# Reshaping a nanobody against an aphid DUF4806 protein

Our target is a DUF4806 domain-containing protein from Aphidinae: MAQRMEIIESRLENIPSYDISNFNNNDSSLIDRDFNISLDNLIDLEIFEEKISGSKEFRTQLVNKLSYIGGKHVKAMVKRVMGKLFKDELLKDFSYTGKKGKKKFCSLGCTSVIFDAVKKQNKFQNSSQNEMEEIIKYVLAQAPFNLKRISDKNFSA

Our starting nanobody, numbered sequentially rather than by an antibody scheme, is: QVQLQESGGGLVQAGGSLRLSCAASGRTFSIRTMGWFRQAPGKEREFVAAIRLSGGLTYDADSVKGRFAISRDNAKNTVYLQMNSLKPEDTAVYYCAALIRILDYDDPDAVDYWGQGTQVTVSS

Computed backbone of the complex, before any changes:
Amino acid sequence: MAQRMEIIESRLENIPSYDISNFNNNDSSLIDRDFNISLDNLIDLEIFEEKISGSKEFRTQLVNKLSYIGGKHVKAMVKRVMGKLFKDELLKDFSYTGKKGKKKFCSLGCTSVIFDAVKKQNKFQNSSQNEMEEIIKYVLAQAPFNLKRISDKNFSA
Amino acid sequence: QVQLQESGGGLVQAGGSLRLSCAASGRTFSIRTMGWFRQAPGKEREFVAAIRLSGGLTYDADSVKGRFAISRDNAKNTVYLQMNSLKPEDTAVYYCAALIRILDYDDPDAVDYWGQGTQVTVSS
Repeated sequence: MAQRMEIIESRLENIPSYDISNFNNNDSSLIDRDFNISLDNLIDLEIFEEKISGSKEFRTQLVNKLSYIGGKHVKAMVKRVMGKLFKDELLKDFSYTGKKGKKKFCSLGCTSVIFDAVKKQNKFQNSSQNEMEEIIKYVLAQAPFNLKRISDKNFSA
Repeated sequence: QVQLQESGGGLVQAGGSLRLSCAASGRTFSIRTMGWFRQAPGKEREFVAAIRLSGGLTYDADSVKGRFAISRDNAKNTVYLQMNSLKPEDTAVYYCAALIRILDYDDPDAVDYWGQGTQVTVSS
């Protein structure tokens, strides 16, 4: 448990750093390539979720880092934030409300972090939670298909 | 090993209130989530409420939302269920639950430790 929390914190801390407090939204595409947490299994998700719950400082830093990702519109930003946090190998096991034997995404602390990160963008501060929820549902629904496409292409070139 | 001891059950009139307590003892360092389930006669055990021990995030079943509130006293290793506006359909044995993880908090098959249960009876 403690060792895996250190690994997750190291992933967050070892991302090539700009001074996040001074980051300008205009360079969001470059930050997307350099900032990636990439949770791919339930054990690491449990550890990450516990850190979000147990540390207001960690949660605040996470919201700030994710808010700098930005996007042209709410859908683009939500998709990019989801891609920075999660691999499709993990997302395939979730639906938003936990239907059909899948785990509940809406119960995660990450869900509220995503909402806060999007609303921290001035142009998205009035975005509805329902709009963001529908985008998350779309991303979750696509995860199994994305995995199939990647598998089909891995050795075709 | 973890032991859970419930208290605070009893008979109450509809519209009344009760507060359940659950004290955890033993090797509690591994516990990440505590909560309450209930079981009415002839029915399956159903989720009522849960609290993440780190940070205190809470979850409530829809059937009790706005009426029941779960809380924790870290110093006493104790969780509470405040039950307000009680209805006859809340009559059940209430079980304290402890989990070593925070996902699947509402699945009785994911519970690692159970209390013995305390009867709550709500008369009309």

Every structure and binding outcome here is a prediction, with no experimental measurement behind it.

## L57Y

We begin in the binder's CDR2 with L57Y, replacing a leucine that has no lasting contact with the target. Next to the starting design, this variant is predicted to bind better.

Tyr57 rests against the target's Ser53 and Gly109, so the longer, flatter side chain probably reaches a surface that leucine misses. The variant becomes the current lead.

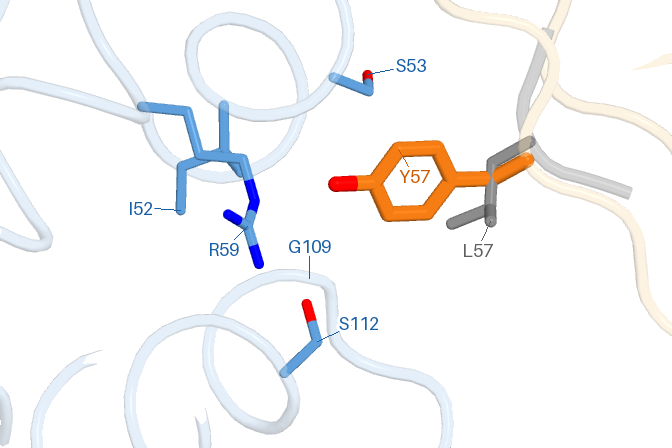
Here is L57Y, with the old side chain gray, the new one orange, and target residues including Ser53 and Gly109 blue. These views use one predicted model apiece and draw its polar contacts as dashes; the discussion ignores those that don't recur across predictions.

## R52W and L103H

Now we make two swaps, R52W and L103H. The binder's Arg52 forms a salt bridge with target Glu49 and hydrogen bonds to that residue's backbone and to Ser53. Binder Leu103 lies against target Leu45 and Glu46, its backbone hydrogen-bonding to the latter. The computed outcome for binding is a steep decline.

No reliable pose emerges. Losing either the charge pair or the nonpolar contact could be responsible, and this variant cannot separate them.

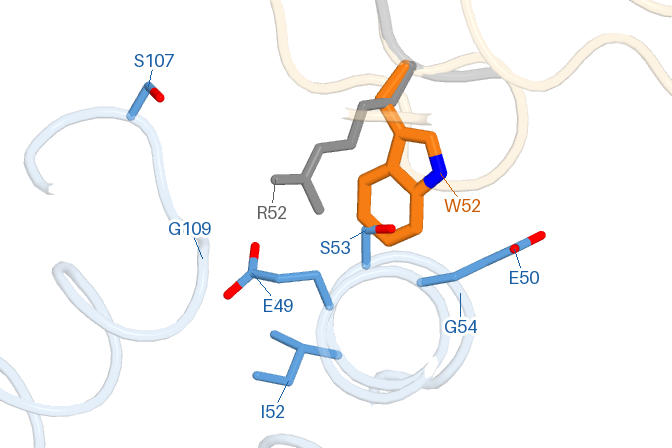
R52W is laid onto the earlier pose, near target Glu49 and Ser53.

## S54F and Y105R

Consider S54F with Y105R. Binder Ser54 hydrogen-bonds through its backbone to target Ser53, and also bonds to the backbone of target Gly54. Binder Tyr105 leans on target Ser107 and hydrogen-bonds to it. In the current lead, this pair seems highly unfavorable to predicted binding.

The binder cannot be placed with confidence. Crowding at position 54 and the missing ring at 105 are both possible causes.

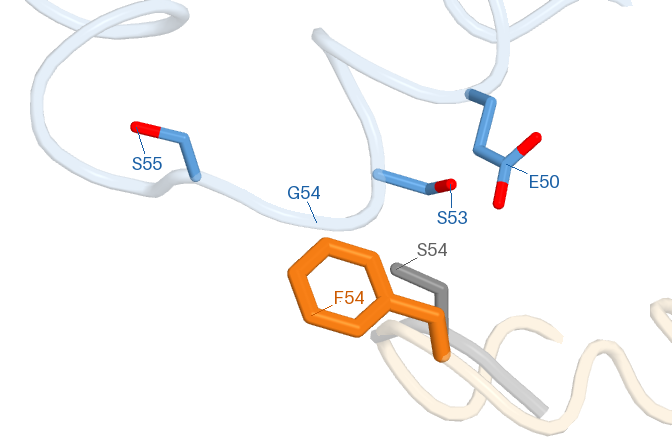
S54F is overlaid on the earlier pose beside target Ser53 and Gly54.

## R52Y

R52Y alone replaces the arginine that engages the target's Glu49 and Ser53. Next to the current lead, this variant is expected to bind far worse.

We get no trustworthy pose, but this time a single swap is responsible. Tyrosine can donate a hydrogen bond yet carries no positive charge, which suggests that the pairing with Glu49 matters, though the rigid ring may also fit poorly.

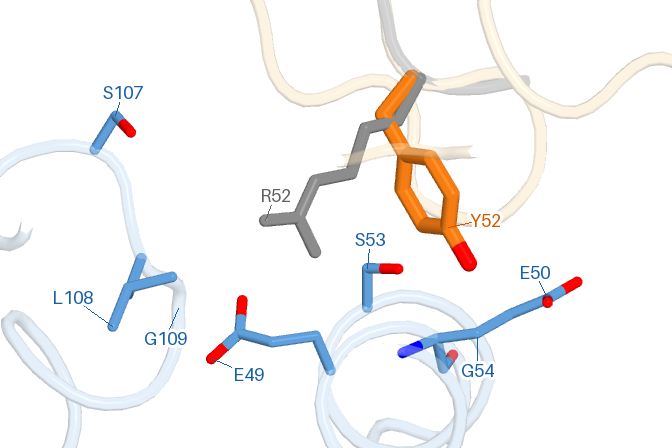
R52Y is set onto the earlier pose, with target Glu49, Ser53 and Ser107.

## Y59K

Our next change is Y59K. The binder's Tyr59 sits against target Ser107 and hydrogen-bonds to its backbone. The predicted outcome is a large drop in binding.

The pose is too uncertain to read new contacts. Presumably a flexible, charged lysine cannot stand in for a ring that supplies both a packing surface and a well-placed hydroxyl.

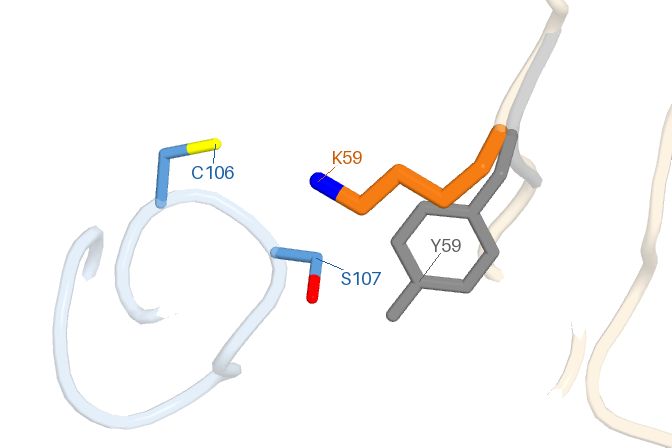
Y59K appears on the earlier pose, beside target Cys106 and Ser107.

## R101K and I102T

In CDR3, we pair R101K with I102T. Binder Arg101 only grazes target Glu46, whereas binder Ile102 makes a backbone hydrogen bond to that glutamate and presses against target Glu49 and Glu50. Placed in the current lead, these swaps appear strongly unfavorable to modelled binding.

There is no dependable pose. The smaller, polar threonine is a natural suspect, since isoleucine has more contact to lose, but neither swap is tested alone.

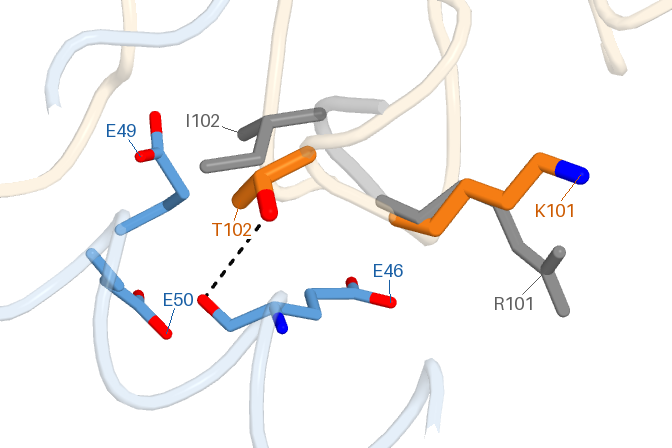
I102T and R101K are shown with target Glu46, Glu49 and Glu50.

## R101L

R101L replaces that same lightly engaged arginine near target Glu46. Compared with the current lead, the variant is predicted to bind about equally well.

Leu101 settles against the target's Ile8 and Glu46. Perhaps the added nonpolar contact just offsets a lost attraction to the glutamate. A positive charge seems dispensable here, but with no clear gain, Arg101 stays.

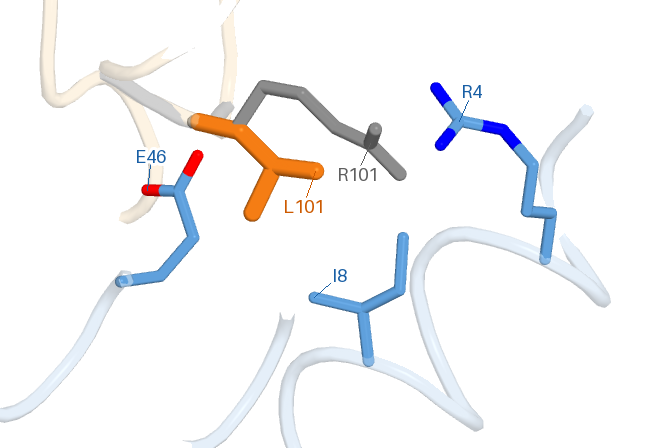
R101L is shown near target Arg4, Ile8 and Glu46, with the old binder laid onto the new pose.

## L53W and S54I

Back in CDR2, we make L53W and S54I. The binder's Leu53 has no consistent partner, while its Ser54 hydrogen-bonds with target Ser53 and Gly54. The computed outcome for binding is an improvement.

Trp53 likewise finds no steady partner. Ile54 keeps the backbone bond to target Ser53 and adds packing against Glu50, plausibly using the carbon stem that lies behind a glutamate's charge. Elsewhere, binder Leu103 loses touch with target Leu45, and binder Tyr105 loses its hydrogen bond to target Ser107. The contacts point toward Ile54, though this variant alone cannot assign credit. Both swaps carry forward.

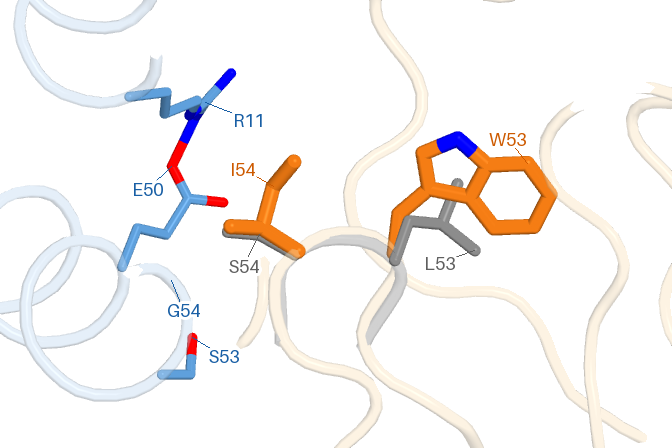
S54I and L53W appear with target Arg11, Glu50 and Ser53, the old binder overlaid on the new pose.

## L103F

Now take L103F. At this stage, binder Leu103 touches target Glu46 and Lys103, with a backbone hydrogen bond to Glu46. In the current lead, this swap seems favorable to predicted binding.

Phe103 nestles among the target's Leu42, Leu45, Glu46 and Lys103. Its backbone bond is no longer seen, nor is the bond from binder Arg52 to the backbone of target Glu49, while binder Tyr57 renews its contact with target Gly109. The broader ring probably covers the two leucines well enough to outweigh those losses. Phe103 joins the current lead.

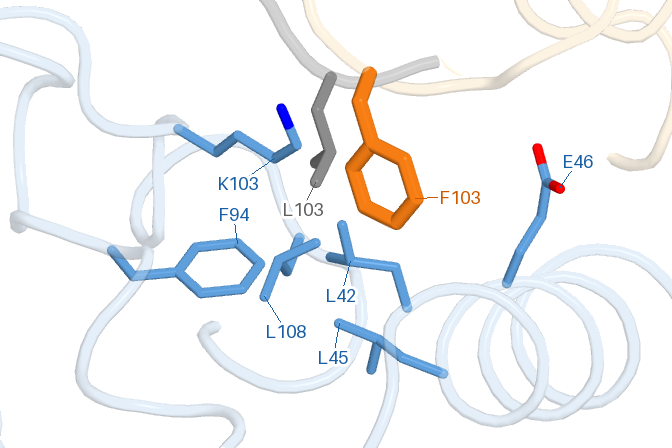
L103F is shown among target Leu42, Leu45, Glu46 and Lys103.

## R52P and I102T

Next come R52P and I102T. Binder Arg52 now pairs with target Glu49 and hydrogen-bonds to the backbone of target Ser107. Binder Ile102 lies against target Glu46 and Glu49, retaining its backbone bond to Glu46. Beside the current lead, this variant is expected to bind much worse.

No convincing pose results. Proline removes the charge and constrains the loop, while threonine offers less nonpolar surface, so either or both could be at fault.

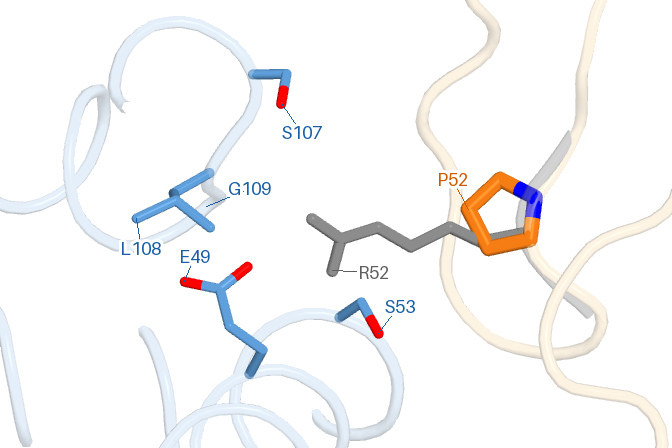
R52P is superimposed on the earlier pose, near target Glu49 and Ser107.

## D106T and Y113H

We now introduce D106T and Y113H. The binder's Asp106 forms a salt bridge with target Lys104, and binder Tyr113 has no regular contact. The predicted result is a sharp decline in binding.

Thr106 merely brushes that lysine, and His113 remains unengaged. Binder Tyr105 regains its hydrogen bond to target Ser107 but stops resting on Lys104. The broken salt bridge is the likeliest explanation, although an indirect effect of His113 remains possible.

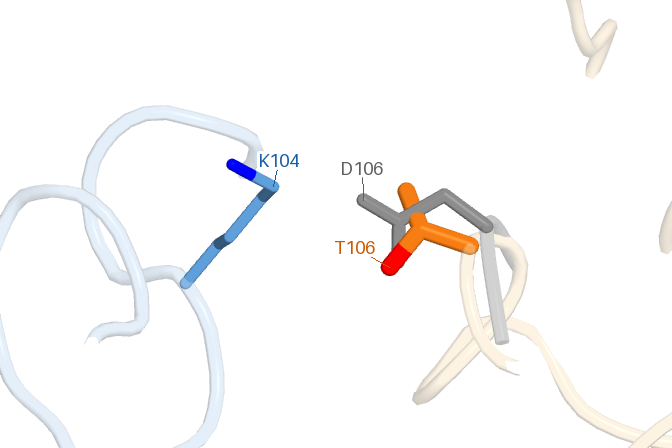
D106T is shown opposite target Lys104.

## Y57K and I100Y

Take Y57K together with I100Y. Binder Tyr57 covers target Ser53 and Gly109, while binder Ile100 just skims target Arg4 and Glu46. Placed in the current lead, the pair looks unfavorable to computed binding.

Lys57 hardly reaches target Ser107, and Tyr100 makes only glancing contact with target Glu46. The pose also shifts, bringing binder Arg32 close to the similarly charged target Arg11. Lost ring packing and charge repulsion may both contribute, but we cannot divide the blame between the swaps.

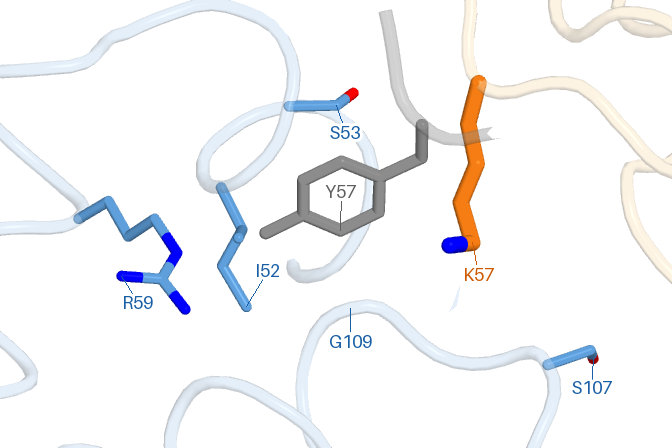
Y57K appears with target Ser53, Ser107 and Gly109.

## D104L

D104L replaces a binder aspartate that both lies against target Lys103 and forms a salt bridge with it. Next to the current lead, this variant is predicted to bind far worse.

Leu104 still touches the lysine, and binder Arg52 even gains packing against target Glu49. Since the contact survives while the charge pair disappears, we can infer that charge is what counts at position 104.

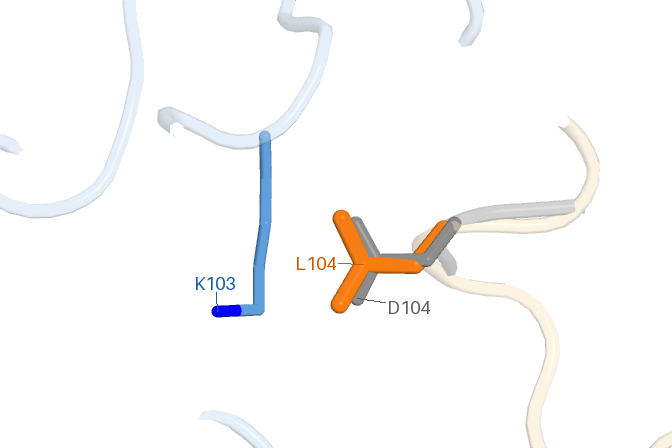
D104L is shown beside target Lys103.

## I54S

With I54S we restore the original serine, leaving binder Trp53 in place. The outgoing isoleucine rests on target Glu50 and has a backbone hydrogen bond to target Ser53. The modelled outcome for binding is a large decline.

Ser54 keeps that bond and adds another to Ser53, but the Glu50 packing disappears. Binder Arg52 also trades its bond to the target backbone at Ser107 for one at Glu49. This variant isolates Ile54 as important, and suggests that its packing is worth more than the extra hydrogen bond.

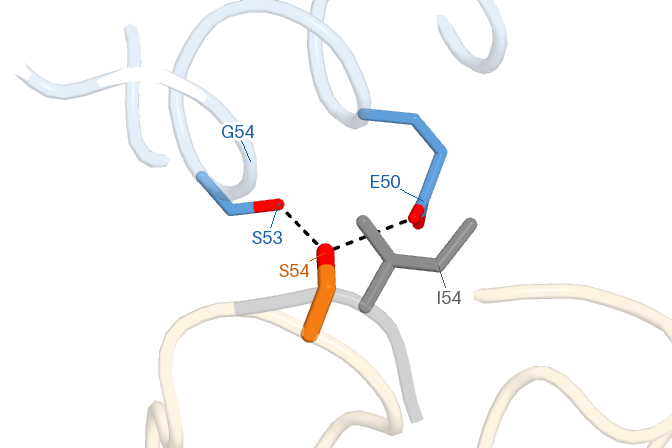
I54S appears alongside target Glu50, Ser53 and Gly54.

## I100V

I100V trims one carbon from a binder isoleucine that scarcely meets target Arg4 and Glu46. In the current lead, this swap seems inconsequential for predicted binding.

Val100 makes the same faint contacts, so the missing carbon probably does little at the interface. We keep Ile100.

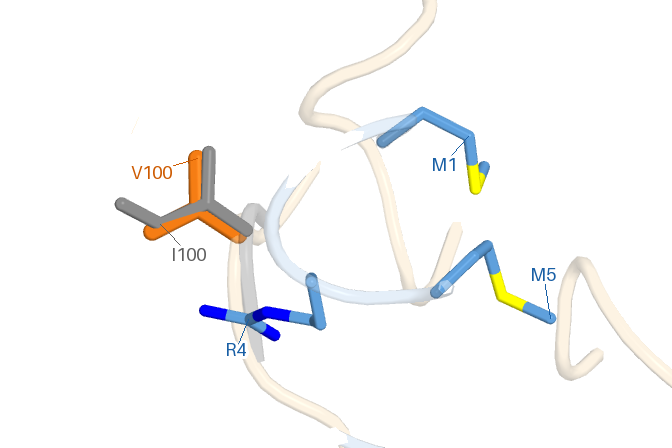
I100V is shown with target Met1, Arg4 and Met5.

## I54M

I54M puts a longer, unbranched side chain where isoleucine meets target Glu50 and Ser53. Against the current lead, this variant is expected to bind worse.

Met54 keeps the backbone bond and spreads across target Glu50, Ser53 and Gly54, so the contacts do not explain the decline. Methionine may pay more to hold its flexible chain still, while its nonpolar surface could explain why it costs less than serine.

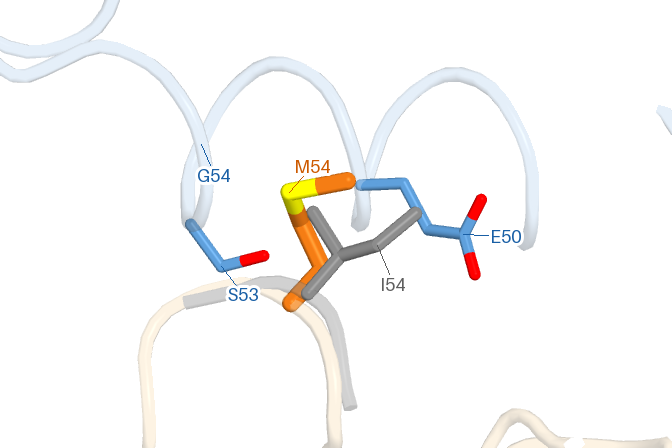
I54M is drawn next to target Glu50, Ser53 and Gly54.

## L53W, S54I, L57Y and L103F together

The best design overall carries these four swaps and is predicted to bind far better than the start, with a confidently modelled interface.

Its sequence is: QVQLQESGGGLVQAGGSLRLSCAASGRTFSIRTMGWFRQAPGKEREFVAAIRWIGGYTYDADSVKGRFAISRDNAKNTVYLQMNSLKPEDTAVYYCAALIRIFDYDDPDAVDYWGQGTQVTVSS

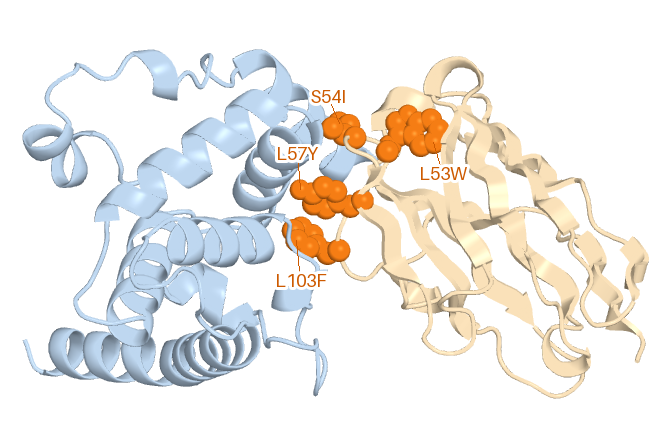
The whole final complex shows the target in pale blue, the binder in pale orange, and side chains that differ from the start as orange spheres.

So what does this target want? The predictions favor matched charges: binder Arg52 facing target Glu49, and binder Asp104 and Asp106 facing target Lys103 and Lys104. Single swaps support positions 52 and 104, while the evidence for 106 comes from a pair. Binder Arg32 also pairs with target Glu50, and binder Phe29 touches target Met5, though neither is varied.

Around those charges, the predictions favor shaped packing surfaces on the binder: a branched isoleucine at 54, tyrosines at 57 and 59, and phenylalanine at 103 against the target's leucines. Binder Ile102 and Tyr105 look worth keeping, although they change only in paired swaps. Binder positions 100 and 101 tolerate valine and leucine respectively, and the value of Trp53 remains unknown.

The predictions argue against neutralizing binder positions 52, 104 and probably 106, trading the interface tyrosines for positively charged residues, or putting serine or methionine at 54.